The target was a pyridoxamine 5'-phosphate oxidase N-terminal domain-containing protein.

Target sequence: MVMALPQSVKKILQDKTYGHVVTRNADGTPQVTMVWMDVEGDEVLFNTAEGRLKPKNLRRDPRVIVSVQDRNDPQSHMVLHGKASVTEAGADQHIDKLAKRFLGADKYPFRRPGEKRLIVRIKVDRIGGYGPKMQPWT

Starting minibinder: NLSPKEYAKILKKDAEAAIKSGDLILMALAAALMDAEEDPNKPLTIKEQKKFLKAFSKAFKKYKASQ

Predicted complex (target, then binder):
């Protein structure tokens, strides 16, 4: 069941926040990578490129987990569970937006020749972990 | 005069150090490197590796100056 994100979760994801994204390889083993997090409405976003393992895994099995620690309260952490979709529309603008936020660069400086950027959009159905004062995320 | 493998080893070491630092720019560069090299069948070219190394070197100098 897709849920609306609490504002406290959105505030963290709108900052310079990294997440560890877990996807499932074809053999069932986990792939874990660190990404630049983002949020739009009630969807959690990150950017990737065509031909990478994350979009390949998520198109096969859309189940995704994202682990995030609150940089301003190290005891707080969230574990986002959801289903991902992979889209190309707006992805070039999105990675430049992230490059501005995380690197201060107007354009993402590490694009590889011929790459096509992709947005991964996560519809969250459950939030684990503990927020401030060890309270559940609500 | 470094081989592609020697460049890659330095990049891996710098990315690991960047993550341990907790510094925002160094961590951002580490995440960007992981993004660029996620496909093992398309290793970074020497030109791409040098671009990352230059960015890491600049950011490490600034980070060390702030310690």
């Amino acid at each position: 069941m897709v849920m609306a994100l609490p504002q406290s979760v959105k505030k963290i994801l709108q900052d310079k926040t990294y997440g560890h994204v877990v996807t499932r390889n074809a053999d069932g083993t986990p792939q874990v990578t660190m990404v630049w997090m983002d949020v739009e409405g009630d969807e959690v976003l990150f950017n990737t490129a065509e031909g990478r393992l994350k979009p390949k895994n998520l198109r096969r099995d859309p189940r995704v987990i994202v682990s995030v620690q609150d940089r301003n309260d190290p005891q707080s952490h969230m574990v986002l569970h959801g289903k991902a979709s992979v889209t190309e529309a707006g992805a070039d603008q999105h990675i430049d937006k992230l490059a501005k936020r995380f690197l201060g660069a107007d354009k993402y400086p590490f694009r590889r020749p011929g790459e096509k950027r992709l947005i991964v959009r996560i519809k969250v159905d459950r939030i684990g972990g503990y927020g401030p004062k060890m309270q559940p995320w609500t | 005069n470094l081989s592609p493998k020697e460049y890659a080893k330095i990049l891996k070491k710098d990315a690991e150090a960047a993550i341990k630092s907790g510094d925002l720019i160094l961590m951002a560069l580490a995440a960007a490197l992981m993004d660029a090299e996620e496909d093992p069948n398309k290793p970074l070219t020497i030109k791409e590796q040098k671009k990352f190394l230059k960015a890491f070197s600049k950011a490490f100098k600034k980070y060390k100056a702030s310690q």

All structures and binding effects here were computed, and none has been checked by experiment.

The first design combined A32→Y and F52→A in the binder. A32, on helix 2, lay against the target's Y108 and F110, and F52, on helix 3, also touched F110. Predicted affinity fell sharply, and the binder could not be placed reliably. Tyrosine may have crowded a tight spot, or alanine may have removed aromatic support for F110.

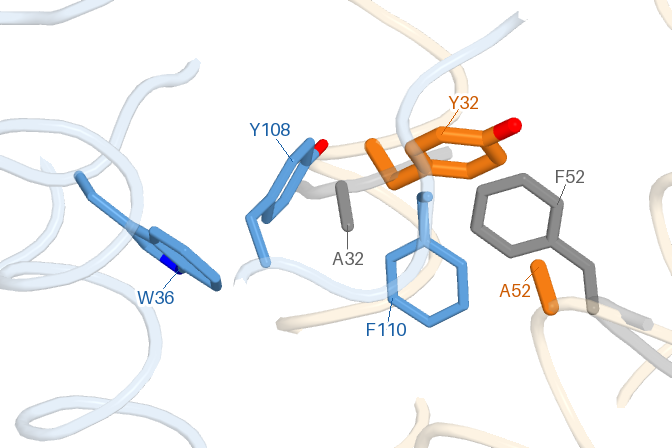
A32→Y and F52→A, with old side chains in gray, new ones in orange and the target's W36, Y108 and F110 in blue. Throughout, dashed lines are the polar contacts of just the one model drawn; the description keeps to bonds found in a majority of the models.

Next came L2→K, at a loop position near the binder's N-terminus with no consistent target contact. The replacement was predicted to be helpful, and this design became the running best. Lysine found no lasting partner either, so the contacts did not explain the gain.

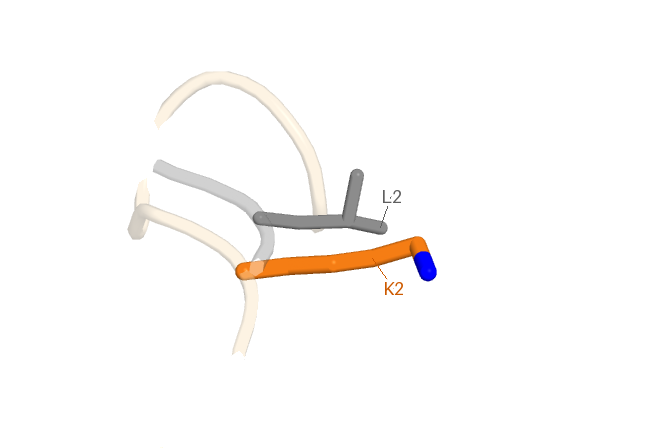
L2→K, with no target residue near enough to draw.

L44→I changed a binder loop residue that rested against the target's R112. It was predicted to be very harmful, and no trustworthy bound arrangement emerged. Isoleucine branches closer to the backbone than leucine, which this loop may have been unable to accommodate.

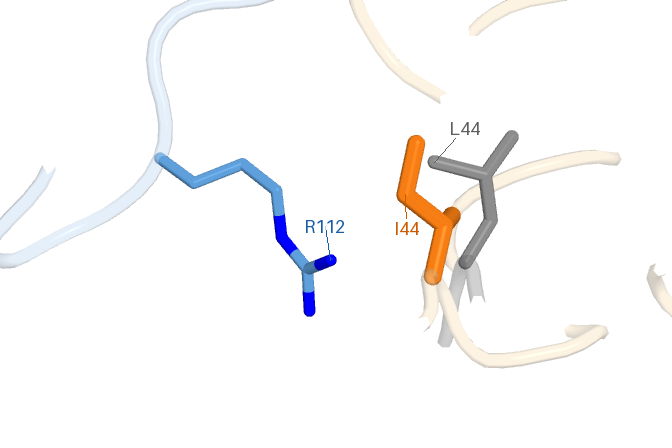
L44→I beside the target's R112.

A31→M was paired with K42→F. In the running best, A31 touched the target's Y18 and W36, while the K42 backbone hydrogen-bonded to the target's R112. Predicted affinity dropped steeply, leaving the binder's position uncertain. Methionine may have been too long for the space beside the aromatic rings, though neither replacement was tested alone.

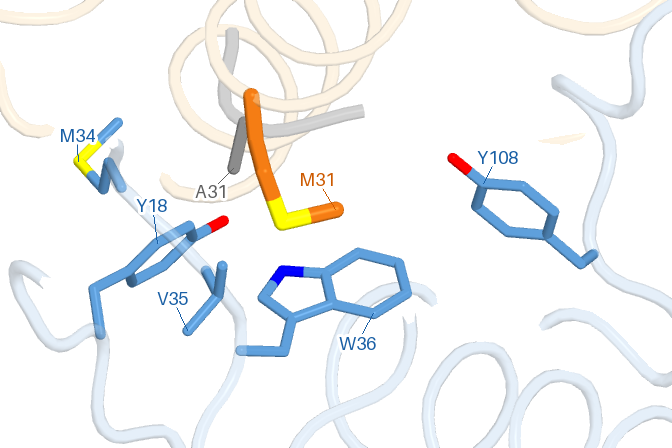
A31→M among the target's Y18, M34, W36 and Y108.

K42→R and E48→D both concerned the target's R112, which bonded to the K42 backbone and lay against E48 in a salt bridge. Although both charges were preserved, the pair was predicted to be very harmful. There was no reliable complex to inspect, but aspartate's shorter reach was one plausible cause.

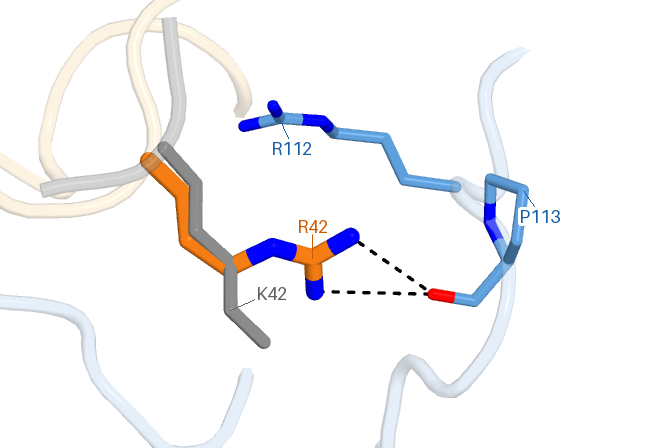
K42→R near the target's R112 and P113.

Another design made E16→K and L24→D in the binder. E16 had no regular partner, while L24 leaned on the target's R71 and hydrogen-bonded through its backbone to the target's Y18. Predicted affinity rose, and both replacements joined the running best. D24 kept the backbone bond and formed salt bridges with the target's K16 and R71, and the binder's G22 backbone gained a bond to R71. A polar residue probably suited this basic patch better than leucine, although E16→K could have contributed.

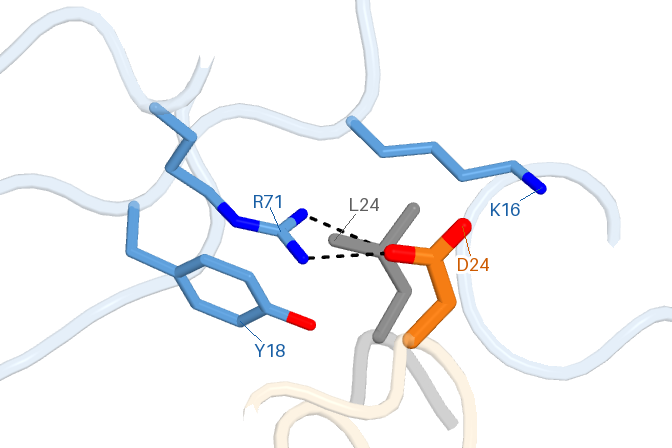
L24→D with the target's K16, Y18 and R71.

D14→L and M34→Q followed. The binder's D14 made no persistent contact, and its M34 touched the target's own M34. This pair was predicted to be helpful and was carried forward too. Q34 sat against the target's T33 and hydrogen-bonded to the backbone of the target's M34, while binder A31 lost contact with Y18 and W36. The new bond offered a possible explanation, but the gain could not be assigned to either replacement.

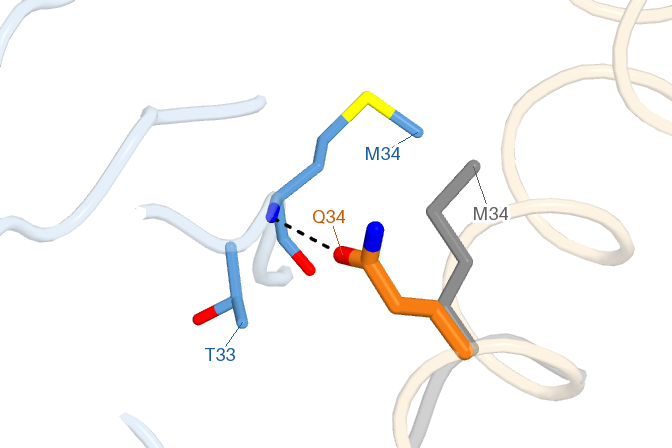
The binder's M34→Q opposite the target's T33 and M34.

E38→Q was then combined with E48→D, which shortened the binder's salt-bridge partner for R112. E38 had lain along the target's R52, L53 and K54, hydrogen-bonding to Q31 and the backbone of L53 and K54, and pairing with the charge of K54. Predicted affinity fell far below the running best. Q38 only touched R52 and hydrogen-bonded to K54, and the binder's A36 backbone lost its bond to R112. D48 kept its salt bridge but not its packing, so either site could have been responsible.

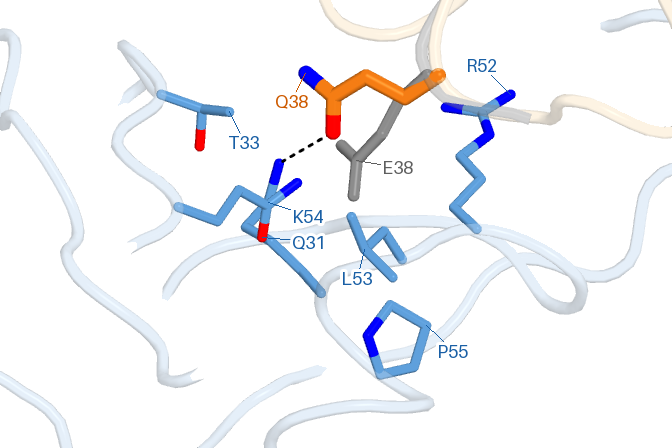
E38→Q facing the target's Q31, R52, L53 and K54.

S3→T, at a binder position without stable contacts, accompanied D24→Q, where aspartate bonded to the target's Y18 and R71. Together they were predicted to be harmless, with no gain to carry forward. Q24 gave up the salt bridge but touched the target's K16 and hydrogen-bonded to Y18 and the F102 backbone. A negative charge therefore seemed optional here.

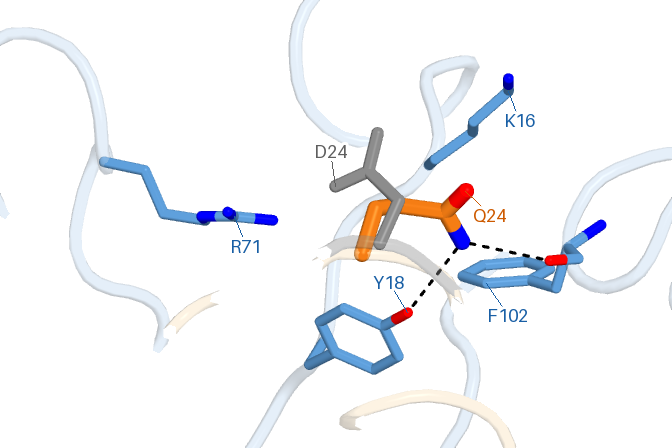
D24→Q amid the target's K16, Y18, R71 and F102.

E38→Q was also made alone, altering the glutamate that engaged the target's Q31 and R52 to K54. The predicted harm was large. Glutamine hydrogen-bonded to Q31 and K54 and touched T33 and R52, but the salt bridge and the bonds to the target backbone disappeared, as did the bond from binder A36 to R112. The site appeared to need a carboxylate, which can accept bonds from backbone NH groups at the start of a helix while pairing with lysine.

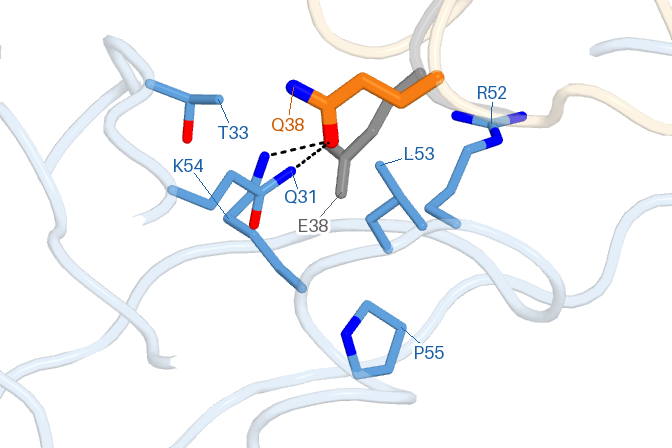
E38→Q with the target's Q31, T33 and R52 to P55.

D24→N and K42→N changed binder residues whose backbones bonded to the target's Y18 and R112, respectively, with D24 also bridging to R71. Predicted affinity held about level, and the running best stood. Both backbone bonds survived, and the asparagines hydrogen-bonded to R71 and R112, perhaps offsetting the lost salt bridge. Binder A36 again lost its R112 bond, which suggested that this bond was dispensable.

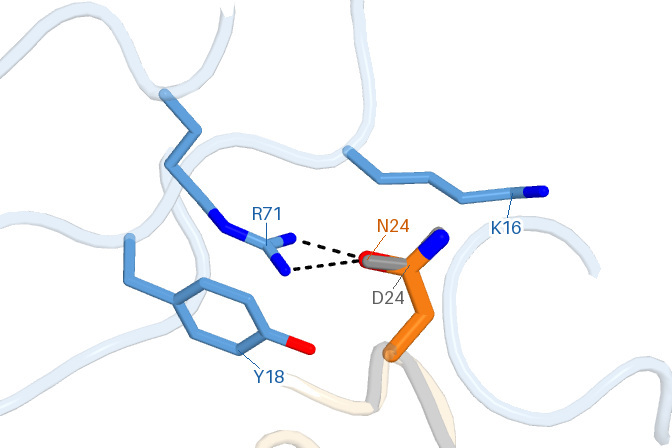
D24→N alongside the target's K16, Y18 and R71.

The next design introduced D39→Y and E48→Y. Binder D39 had touched the target's G51, and E48 had paired with its R112. A large fall in predicted affinity followed. Y39 reached the target's G51, R52, R112 and E115, and Y48 lay along R111 to P113, but the salt bridge was gone, along with binder A28's backbone bond to W36. Broader contact apparently could not make up for removing acids beside arginines.

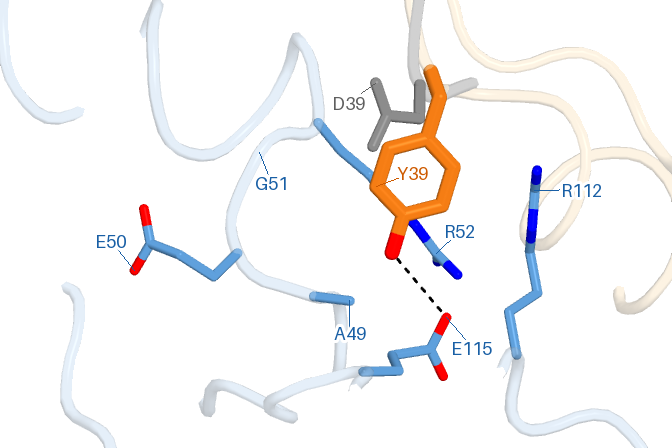
D39→Y near the target's G51, R52, R112 and E115.

E38→T put a short, neutral side chain where glutamate had bonded to the target's Q31, L53 and K54. This was predicted to be very harmful. T38 made only a backbone-to-backbone bond with L53, and the binder's A36 and D39 lost their contacts. Threonine presumably lacked both the reach and the charge for this site.

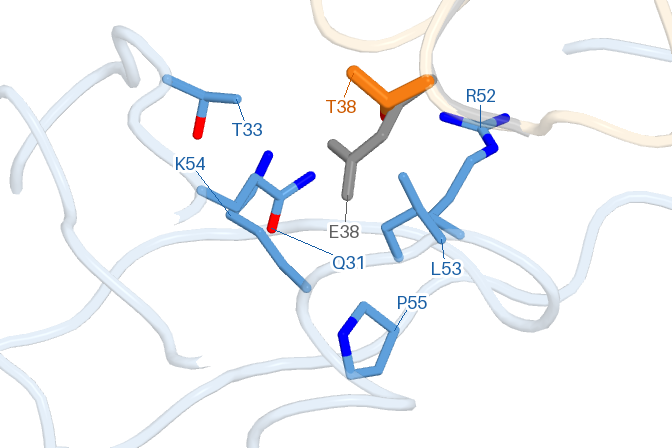
E38→T opposite the target's Q31, R52, L53 and K54.

In the binder loop, D39→N and K42→N replaced residues that met the target's G51 and R112, respectively. The design was predicted to be harmless but no better, and was not kept. N39 only grazed the target, while N42 bonded to R112 through both backbone and side chain. The charge at 39 thus seemed to matter little.

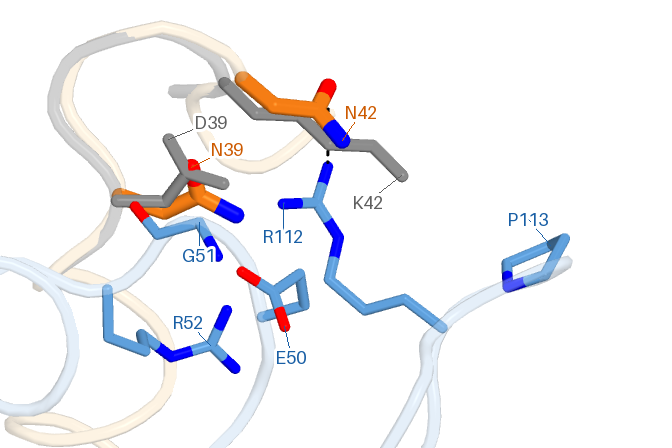
D39→N and K42→N with the target's E50 to R52, R112 and P113.

A36→S came with E38→K. The A36 backbone had bonded to the target's R112, and E38 had held its Q31 and R52 to K54. Predicted affinity fell heavily. Both new residues made only glancing contact, and binder D35 lost its salt bridge to R52. Repulsion between lysine and this basic patch was a likely cause, although serine's share was unknown.

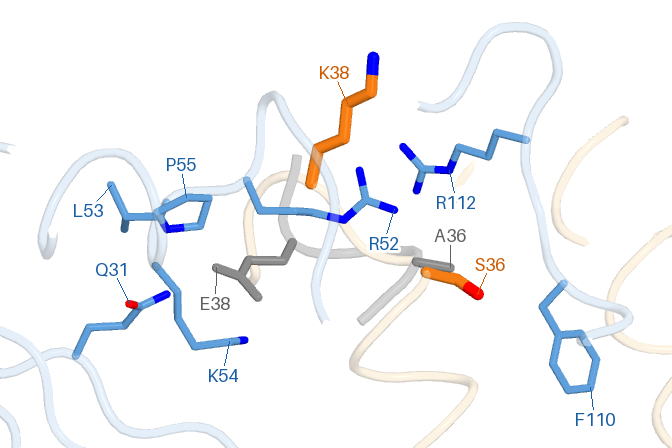
E38→K and A36→S near the target's Q31, R52, K54, F110 and R112.

L29→F was tried with E48→Y. Binder L29 had nestled against the target's L103 and F110, and E48 against R112. The combination was predicted to be strongly harmful. F29 kept the same partners, and Y48 contacted F110 and R112 without a salt bridge. Binder A28 lost L103, and K51 lost P109 and F110, hinting that the larger rings disturbed nearby packing.

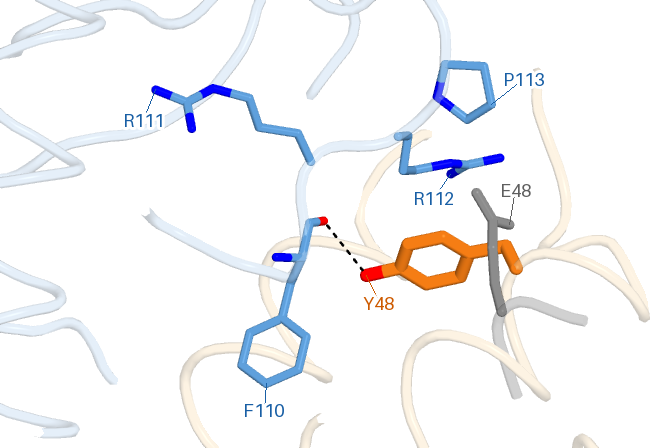
E48→Y along the target's F110 to P113.

On its own, E48→Y again exchanged the acid paired with the target's R112 for an aromatic ring. Predicted affinity fell, though less than in either double replacement. Y48 lay over the target's R111 to P113 and bonded to the R111 backbone, probably a poor trade for the salt bridge. The comparison implied that D39→Y and L29→F had each added harm in its company.

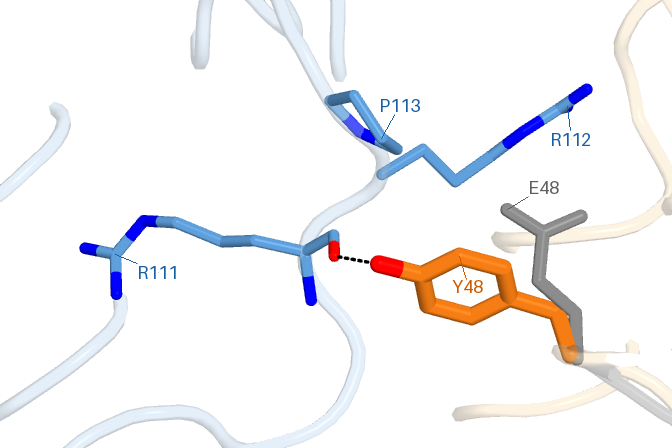
E48→Y beside the target's R111, R112 and P113.

D24→N returned with N41→D. Binder D24 had engaged the target's Y18 and R71, whereas N41 had no settled partner. Predicted affinity was essentially unchanged, so the running best remained. N24 kept the Y18 bond and hydrogen-bonded to R71, and D41 formed a salt bridge with the target's K56 that brought no evident net benefit.

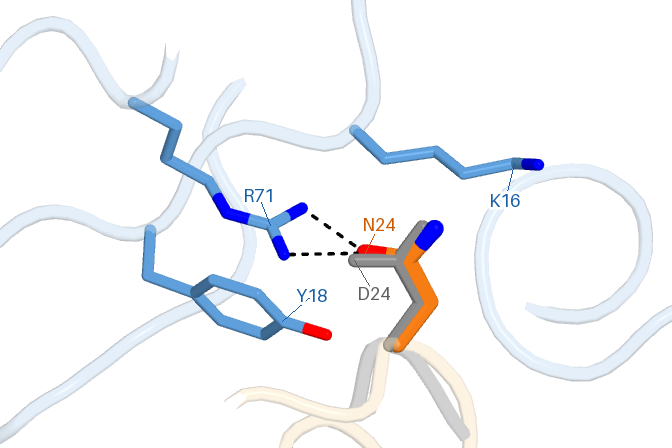
D24→N next to the target's K16, Y18 and R71.

Q34→V replaced the binder glutamine that touched the target's T33 and bonded to its M34 backbone. It was predicted to be harmless, without improving on the running best. Valine kept the T33 contact, while binder A31 regained Y18 and W36 and A36 lost R112. Glutamine's hydrogen bond was apparently unnecessary, or the recovered packing made up for it.

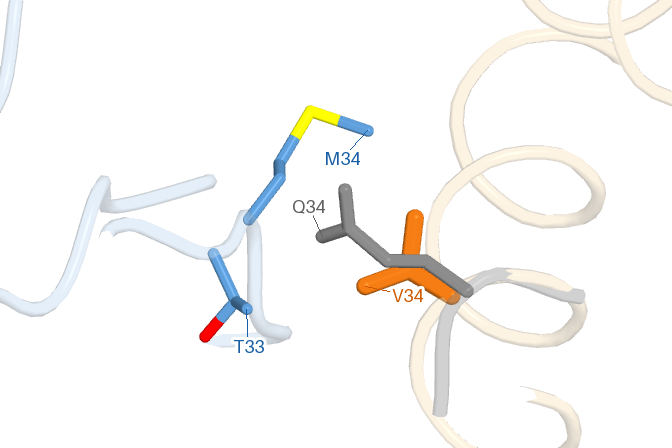
Q34→V against the target's T33 and M34.

The best design overall carried L2→K, D14→L, E16→K, L24→D and M34→Q. It was predicted to bind far better than the start, with a confidently modeled interface.

Final sequence: NKSPKEYAKILKKLAKAAIKSGDDILMALAAALQDAEEDPNKPLTIKEQKKFLKAFSKAFKKYKASQ

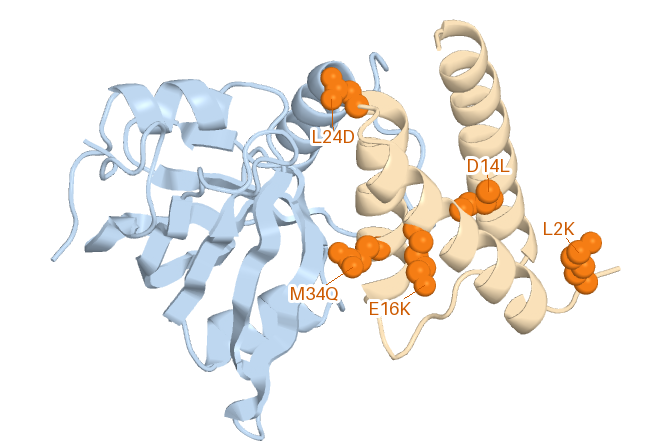
The final complex, with the target in pale blue, the binder in pale orange and the side chains changed from the start as orange spheres.

The predictions favored a binder that met this target's basic residues with well-placed acids. The clearest cases were binder E38, against the target's Q31 and R52 to K54, and binder E48, against R112. Binder D35 also paired with R52 and R117, but was never varied. The target's hydrophobic surface of Y18, W36, F102, L103, Y108 and F110 was covered by the binder's small A28, A32 and A55 and larger I25, M27, L29 and F52, while leucine at binder position 44 supported R112. Binder position 24 accepted polar D, N or Q, position 34 accepted Q or V, and positions 39 and 42 tolerated asparagine. Lysine was favored over leucine at position 2, for no reason visible in the contacts.

The predictions argued against neutralizing or reversing E38, putting tyrosine at 48 and using isoleucine at 44. Aspartate at 48, alanine at 52 and bulkier residues at 29, 31, 32 or 39 also looked risky, as did phenylalanine or arginine at 42, although that evidence came only from paired replacements.